# A minibinder on the strands and helices of a DUF4258 domain

The surface this binder covers is a patch of strands and loops, flanked by arginine-rich helices, on a DUF4258 domain-containing protein from Chloroflexota. The binder has 68 residues and three helices. Every structure and change in binding here is a computer prediction, not an observation.

Target sequence: MSANLVITDHARQRMARRNVSKQQLSFILEHGEETHCAGARLVHLRRKDIPEPLRRVDKFARLEGVTVVLSSDSPTVMTVWRNRRHGLRRIRDKPRYSC

Starting binder: MTEEQREDAEVLAAMLAKEFPGASARKLRRIARGMVRVGYPDKEDAREFIRIFRRNIRRELGLPPDDQ

Co-folded model of the target and the binder:
């Protein structure tokens, strides 16, 4: 399945700004937790989603907290978020029991 | 949902309410909670999401399509 993912020019700009390569994007999509919101698929990578051997590899460890935002209607990446740059910090604290 | 997540969602719901006047507060909170569940985006990311998915958000809120 060679043509399964489309990355918009906007998403490419955001990936560059947040230092996320195409390989890292694919990693997030493979391992991240997907939820849906307002016609978007939101794939979020938590520390526990990173296989333990790779948590020691900086290339993958630093992806903790990145969310890939896709359209629900097609395999199209619309943008990328990096969690909590400003304001509230609860989600970036050490993992603990939560909903 | 934690109390802190609920507070984050209220901030995002207020942003949505300004962008979509007349929308149901319940539906606005539902969308905001979805955004918070995966991590709280900063203001720039939140406005970008709203812009990109504006048509879908209006549909979920039961609002008429945007006039150009």

Each step makes two swaps in the binder and is compared with the best design so far.

## Helix 2 and its neighbours

Q: Binder Gln5, in helix 1, has no steady contact. Val38, in helix 2, rests on target Thr35, Leu42 and His44, with a backbone hydrogen bond to His44. What do Q5L and V38L do?

A: Predicted binding is about the same, so neither is kept. Leu5 stays off the target, while Leu38 trades packing on target Leu42 for a backbone hydrogen bond to Thr67, perhaps an even exchange.

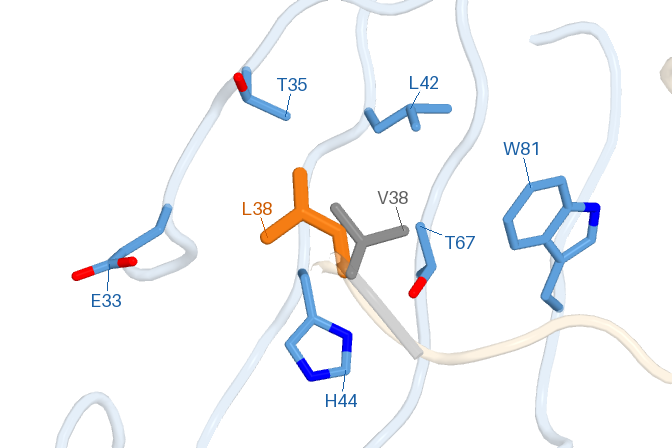
V38L near target Thr35, Leu42, His44 and Thr67, with the old side chain gray, the new one orange and target residues blue. These views use one predicted model apiece and draw its polar contacts as dashes; the text counts only contacts that most of the models share.

Q: Binder Gly39, in helix 2, grazes target Trp81 and Asn83. Phe53, in helix 3, covers target Gly39, Ala40, Val69 and Ser71. How do G39A and F53M fare?

A: The pair is expected to hurt. Ala39 reaches target Thr67 and Trp81, but Met53 touches only Ala40 and Met78. A flexible chain may cover these small residues less well than a flat ring.

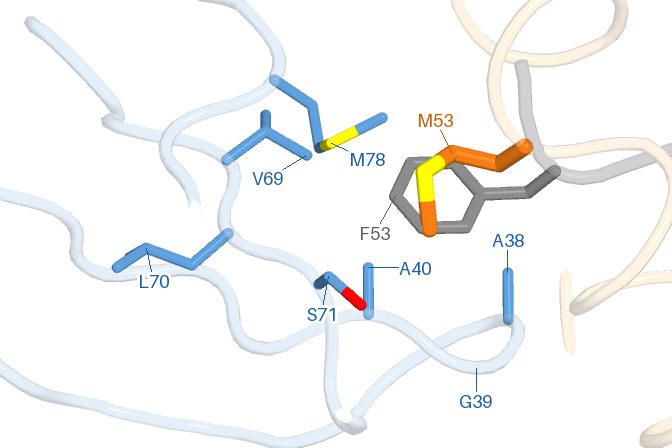
F53M beside target Gly39, Ala40, Val69, Ser71 and Met78.

## The loop and helix 3

Q: Binder Asp42, in the loop before helix 3, has no steady contact. Asp45, within that helix, forms a salt bridge with target Arg18 and lies against Trp81. What follows from D42F and D45W?

A: This variant is predicted to bind worse. Both rings find contacts, including target Leu88, but the binder shifts and the salt bridge disappears. The added bulk probably displaces the original fit.

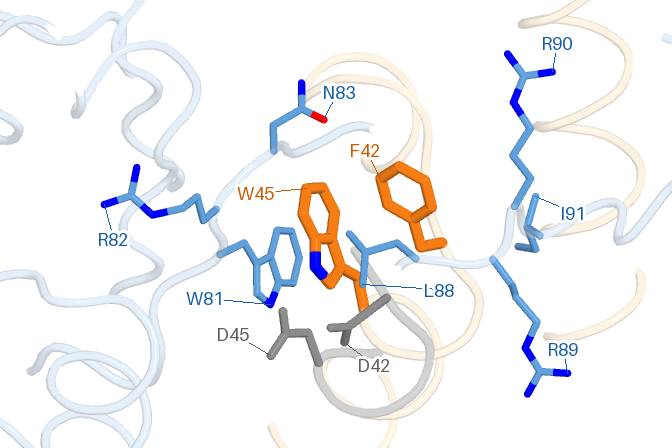
D45W and D42F with target Trp81, Arg82, Asn83, Leu88, Arg89 and Arg90.

Q: Binder Pro41, in the loop, sits on target Trp81. Glu60, in helix 3, just brushes target Ala38 and Gly39. What about P41E with E60R?

A: It is far inferior by the score, and the model cannot place the binder reliably. Losing a rigid proline against an aromatic ring could matter, but there are no dependable contacts to test that idea.

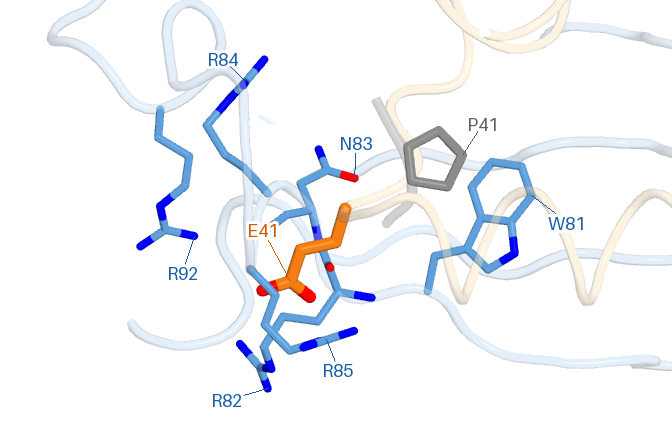
P41E, laid onto the earlier design's pose, near target Trp81, Arg82 and Asn83.

Q: Binder Glu44, in helix 3, hardly reaches target Arg14, and Glu60 still skims the target's Ala38 loop. How does E44D go with E60R?

A: Predicted binding is worse. The shorter Asp44 has no steady contact, and Arg60 settles on target Ala38. Replacing an acid with a base may be unwelcome on so arginine-rich a target.

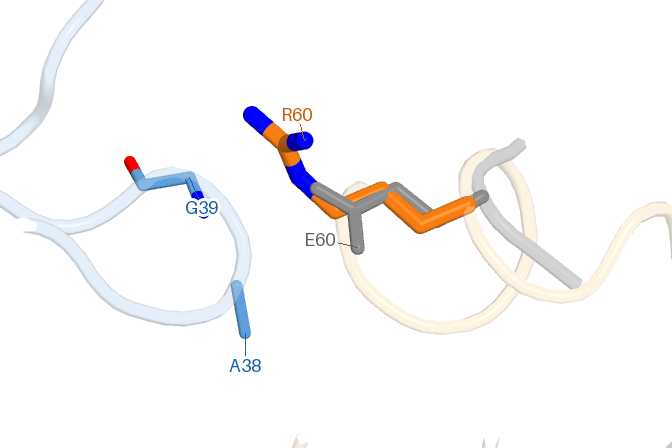
E60R beside target Ala38 and Gly39.

Q: Binder Met1, at the chain's tip, makes no lasting contact, and Glu60 makes only its faint ones. What happens with M1I and E60R?

A: This too is expected to hurt. Ile1 stays clear, Arg60 again meets target Ala38, and binder Val38 loses its hydrogen bond to target His44. Suspicion falls on the recurring E60R, although it is never tested alone.

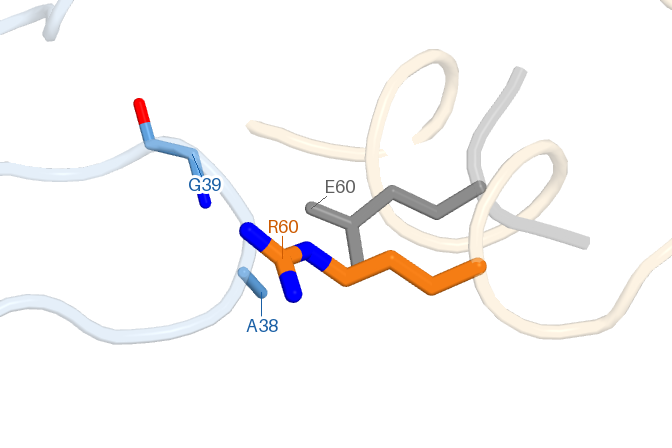
E60R in this variant, with target Ala38 and Gly39.

Q: In helix 3, binder Asp45 pairs with target Arg18, while Glu48 hydrogen-bonds to target His10 and pairs with Arg14. What do D45F and E48T bring?

A: The design is predicted to bind far worse. Phe45 leans on target Trp81 and Thr48 on His10, but both salt bridges vanish. Packing apparently cannot replace acids opposite these arginines.

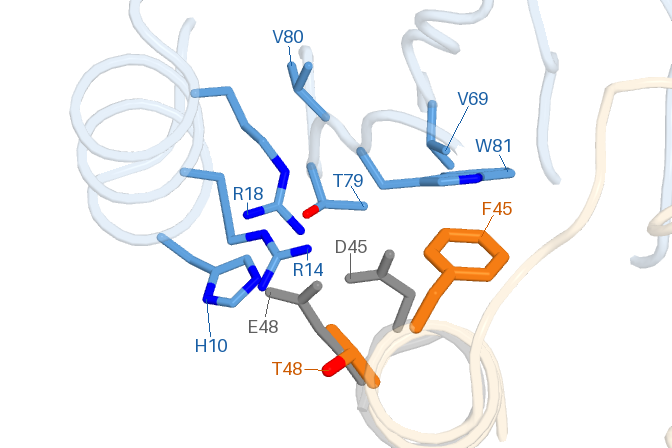
D45F and E48T facing target His10, Arg14, Arg18 and Trp81.

Q: Next to binder Glu48, with its links to target His10 and Arg14, Phe49 nestles among target Cys37, Ala38, Ala40, Val69 and Trp81. How do E48A and F49Y compare?

A: They are inferior by the score. Ala48 scarcely reaches its former partners. Tyr49 hydrogen-bonds to the backbone of target Cys37 but keeps packing only on Ala40 and Trp81. One new bond seems too little to repay those losses.

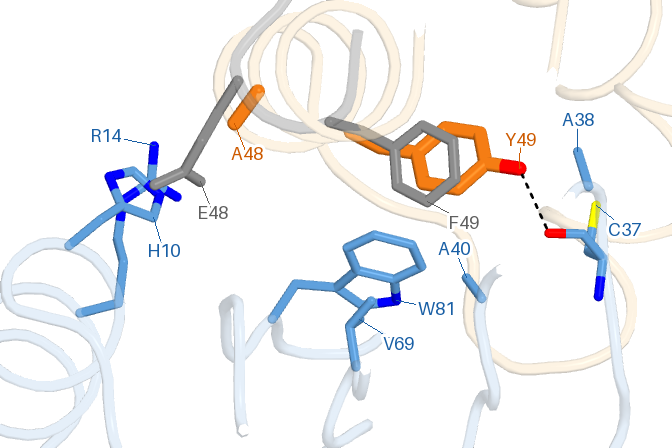
F49Y and E48A among target His10, Arg14, Cys37, Ala40 and Trp81.

## The nonpolar faces of helices 2 and 3

Q: Binder Met35, in helix 2, touches target Trp81, and Ile52, in helix 3, touches target Met78. What comes of M35L and I52L?

A: Together they are expected to help, and both are carried forward. Leu35 lies against target Cys37 instead, while Leu52 spans Met78 and Thr79. Leucine suits helices and may fit these strands more closely, though neither swap can be credited separately.

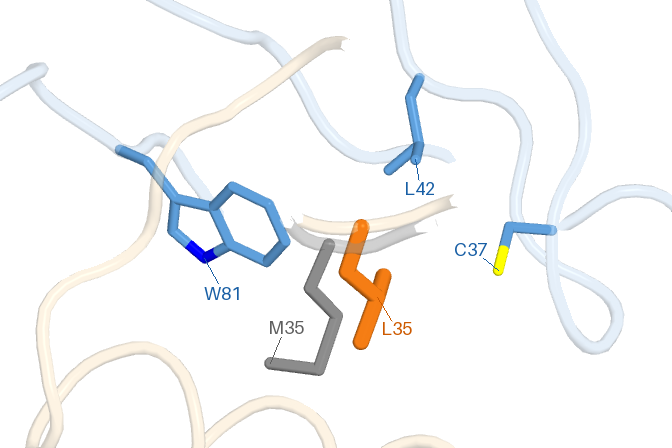
M35L near target Cys37, Leu42 and Trp81.

Q: Binder Tyr40, in the loop, leans on target Arg84, and Leu52 covers target Met78 and Thr79. What is the effect of Y40F and L52V?

A: Predicted binding is much worse. Phe40 only grazes target Asn83 and Leu88, and Val52 hardly reaches Met78. Trimming both side chains probably loosens two contacts at once.

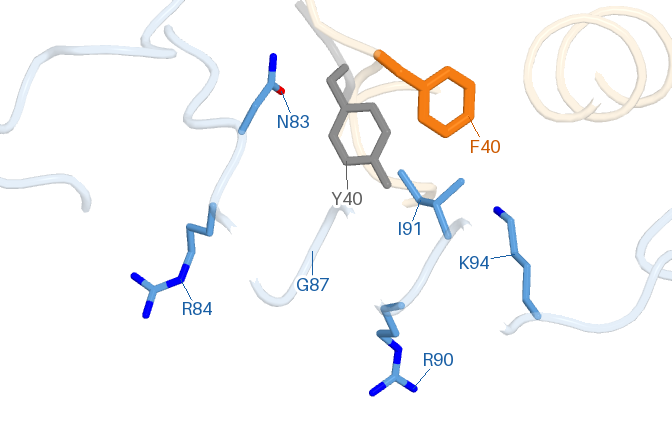
Y40F near target Asn83, Arg84 and Gly87.

Q: In helix 2, binder Gly34 is only lightly in touch with target Cys37, while Val38 packs against target Thr35, Leu42 and His44. Where do G34L and V38G lead?

A: The result is superior by the score and becomes the best design so far. Leu34 packs against target Cys37. Gly38 gives up most of valine's contacts, but binder Gly39 gains a backbone hydrogen bond to target Thr67. Moving bulk one turn along the helix may let its end sit closer.

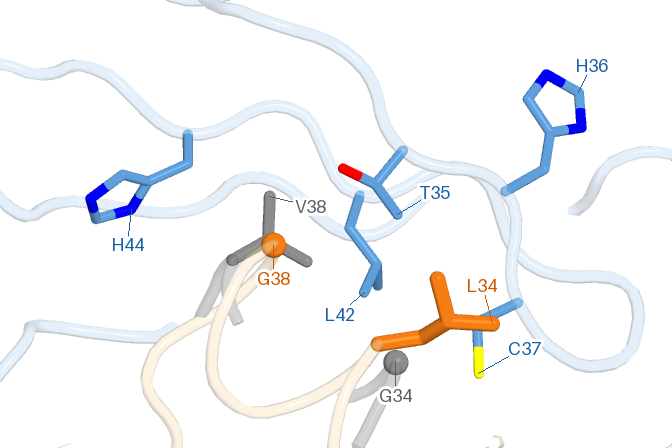
V38G and G34L against target Thr35, Cys37, Leu42 and His44.

## Helix 1 and the charged contacts

Q: Binder Leu34 rests on target Cys37. Asp45 now pairs with both target Arg14 and Arg18, and touches Trp81. What do L34A and D45P do?

A: They are expected to hurt greatly. Ala34 and Pro45 still touch target Cys37 and Trp81 respectively, but both of Asp45's salt bridges go, as does binder Glu48's hydrogen bond to Trp81. Proline lacks the charge and may also disturb helix 3.

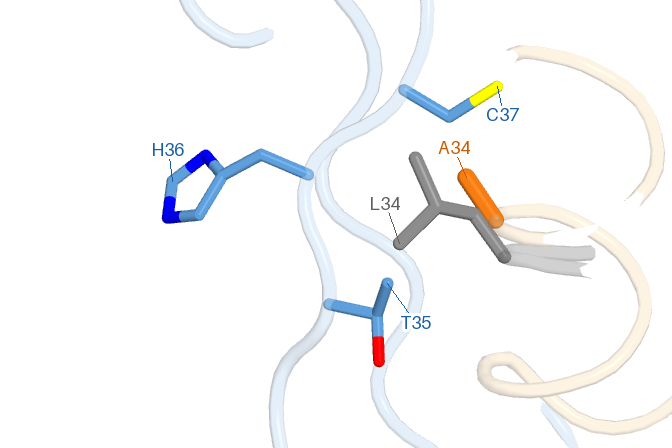
L34A beside target Thr35, His36 and Cys37.

Q: Binder Glu4, in helix 1, lies against target Arg89, and Arg51, in helix 3, skims target His10. How do E4R and R51Y fare?

A: The score shows no real difference, and the swaps are dropped. Arg4 hydrogen-bonds to the backbone of target Arg85, while Tyr51 has no steady partner. Both positions appear peripheral.

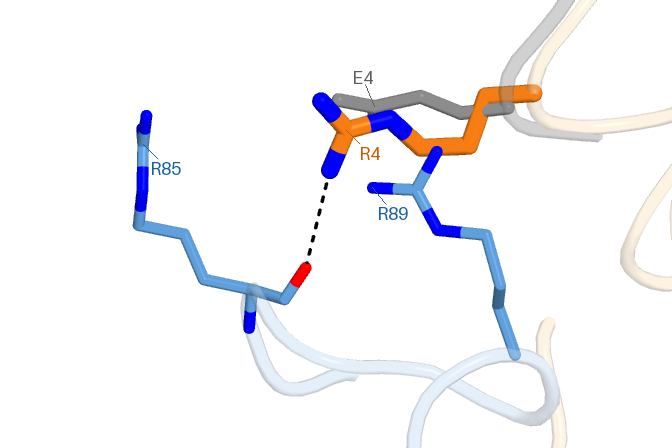
E4R with target Arg85 and Arg89.

Q: Binder Leu12, in helix 1, packs against target Leu88, and loop residue Asp42 brushes target Gly87 and Leu88. What about L12D and D42H?

A: This design is predicted to bind much worse. Asp12 loses contact, His42 meets target Arg84, and the binder shifts, breaking the hydrogen bond to target Thr67. A charge is probably a poor substitute for leucine against leucine.

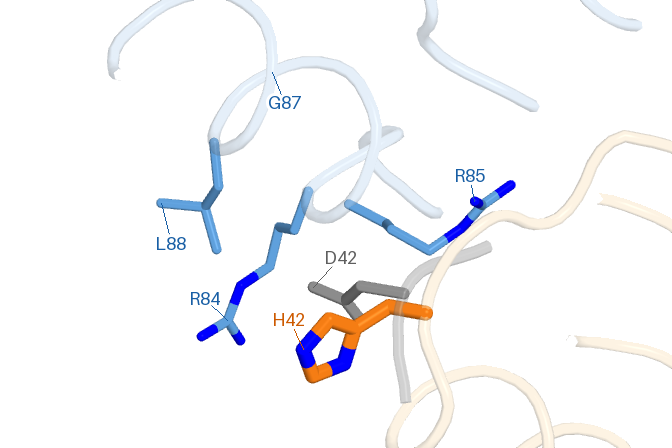
D42H near target Arg84, Arg85, Gly87 and Leu88.

Q: Binder Glu48 now hydrogen-bonds to target His10, Thr79 and Trp81 and pairs with Arg14. A turn away, Leu52 covers target Met78 and Thr79. What follows from E48L and L52A?

A: The variant is far inferior by the score, with no trustworthy placement on the target. Removing a polar network and its neighbouring packing plausibly leaves helix 3 poorly anchored.

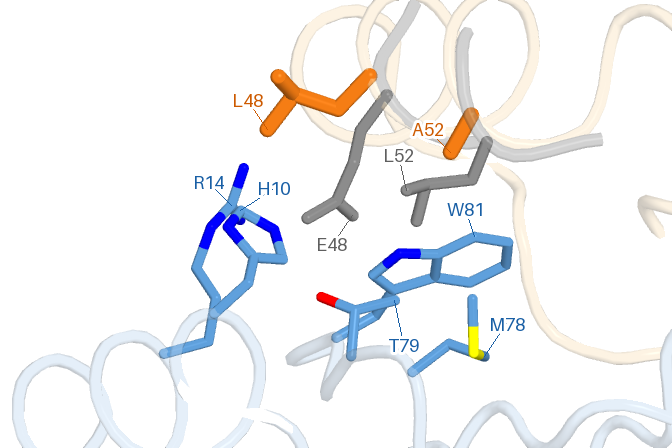
E48L and L52A, laid onto the earlier design's pose, with target His10, Arg14, Met78, Thr79 and Trp81.

Q: Binder Asp45 holds target Arg14 and Arg18, and Glu48 links target His10, Arg14, Thr79 and Trp81. What happens with D45P and E48D?

A: The pair is expected to hurt badly. Pro45 keeps only target Trp81. Asp48 retains His10 and Arg14 but misses Thr79 and Trp81, suggesting that reach matters as well as charge, though proline's share of the damage is unresolved.

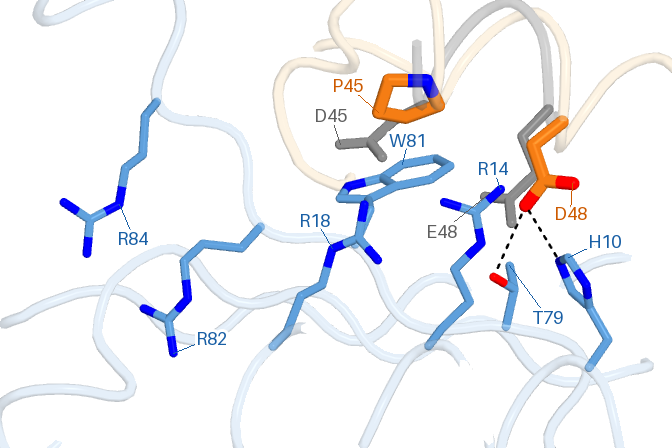
E48D and D45P facing target His10, Arg14, Arg18, Thr79 and Trp81.

## The whole interface

The best design overall carries G34L, M35L, V38G and I52L. It is predicted to bind far better than the start, with a confidently modelled interface.

Final binder: MTEEQREDAEVLAAMLAKEFPGASARKLRRIARLLVRGGYPDKEDAREFIRLFRRNIRRELGLPPDDQ

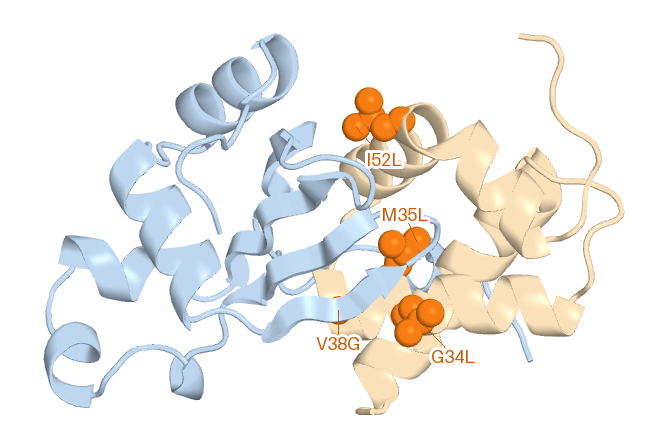
The final complex, with the target pale blue, the binder pale orange and side chains that differ from the start as orange spheres.

The predictions favor acids on helix 3 facing the target's basic helix: binder Glu44, Asp45 and Glu48 pair with target Arg14, Arg17 and Arg18 between them, and Glu48 also reaches the strand at Thr79 and Trp81. Alongside, they favor nonpolar cover: binder Phe49 and Phe53 around target Ala40, Leu52 on Met78, Pro41 on Trp81, Leu34 and Leu35 on Cys37, and Leu12 on Leu88. Glycines at binder positions 38 and 39 suit a close backbone approach to target Thr67.

Because swaps come in pairs, individual blame remains an inference. Still, the predictions argue against replacing Asp45 with a ring or proline, shortening or neutralizing Glu48, shrinking Leu52, and placing a charge at binder position 12 or an arginine at 60.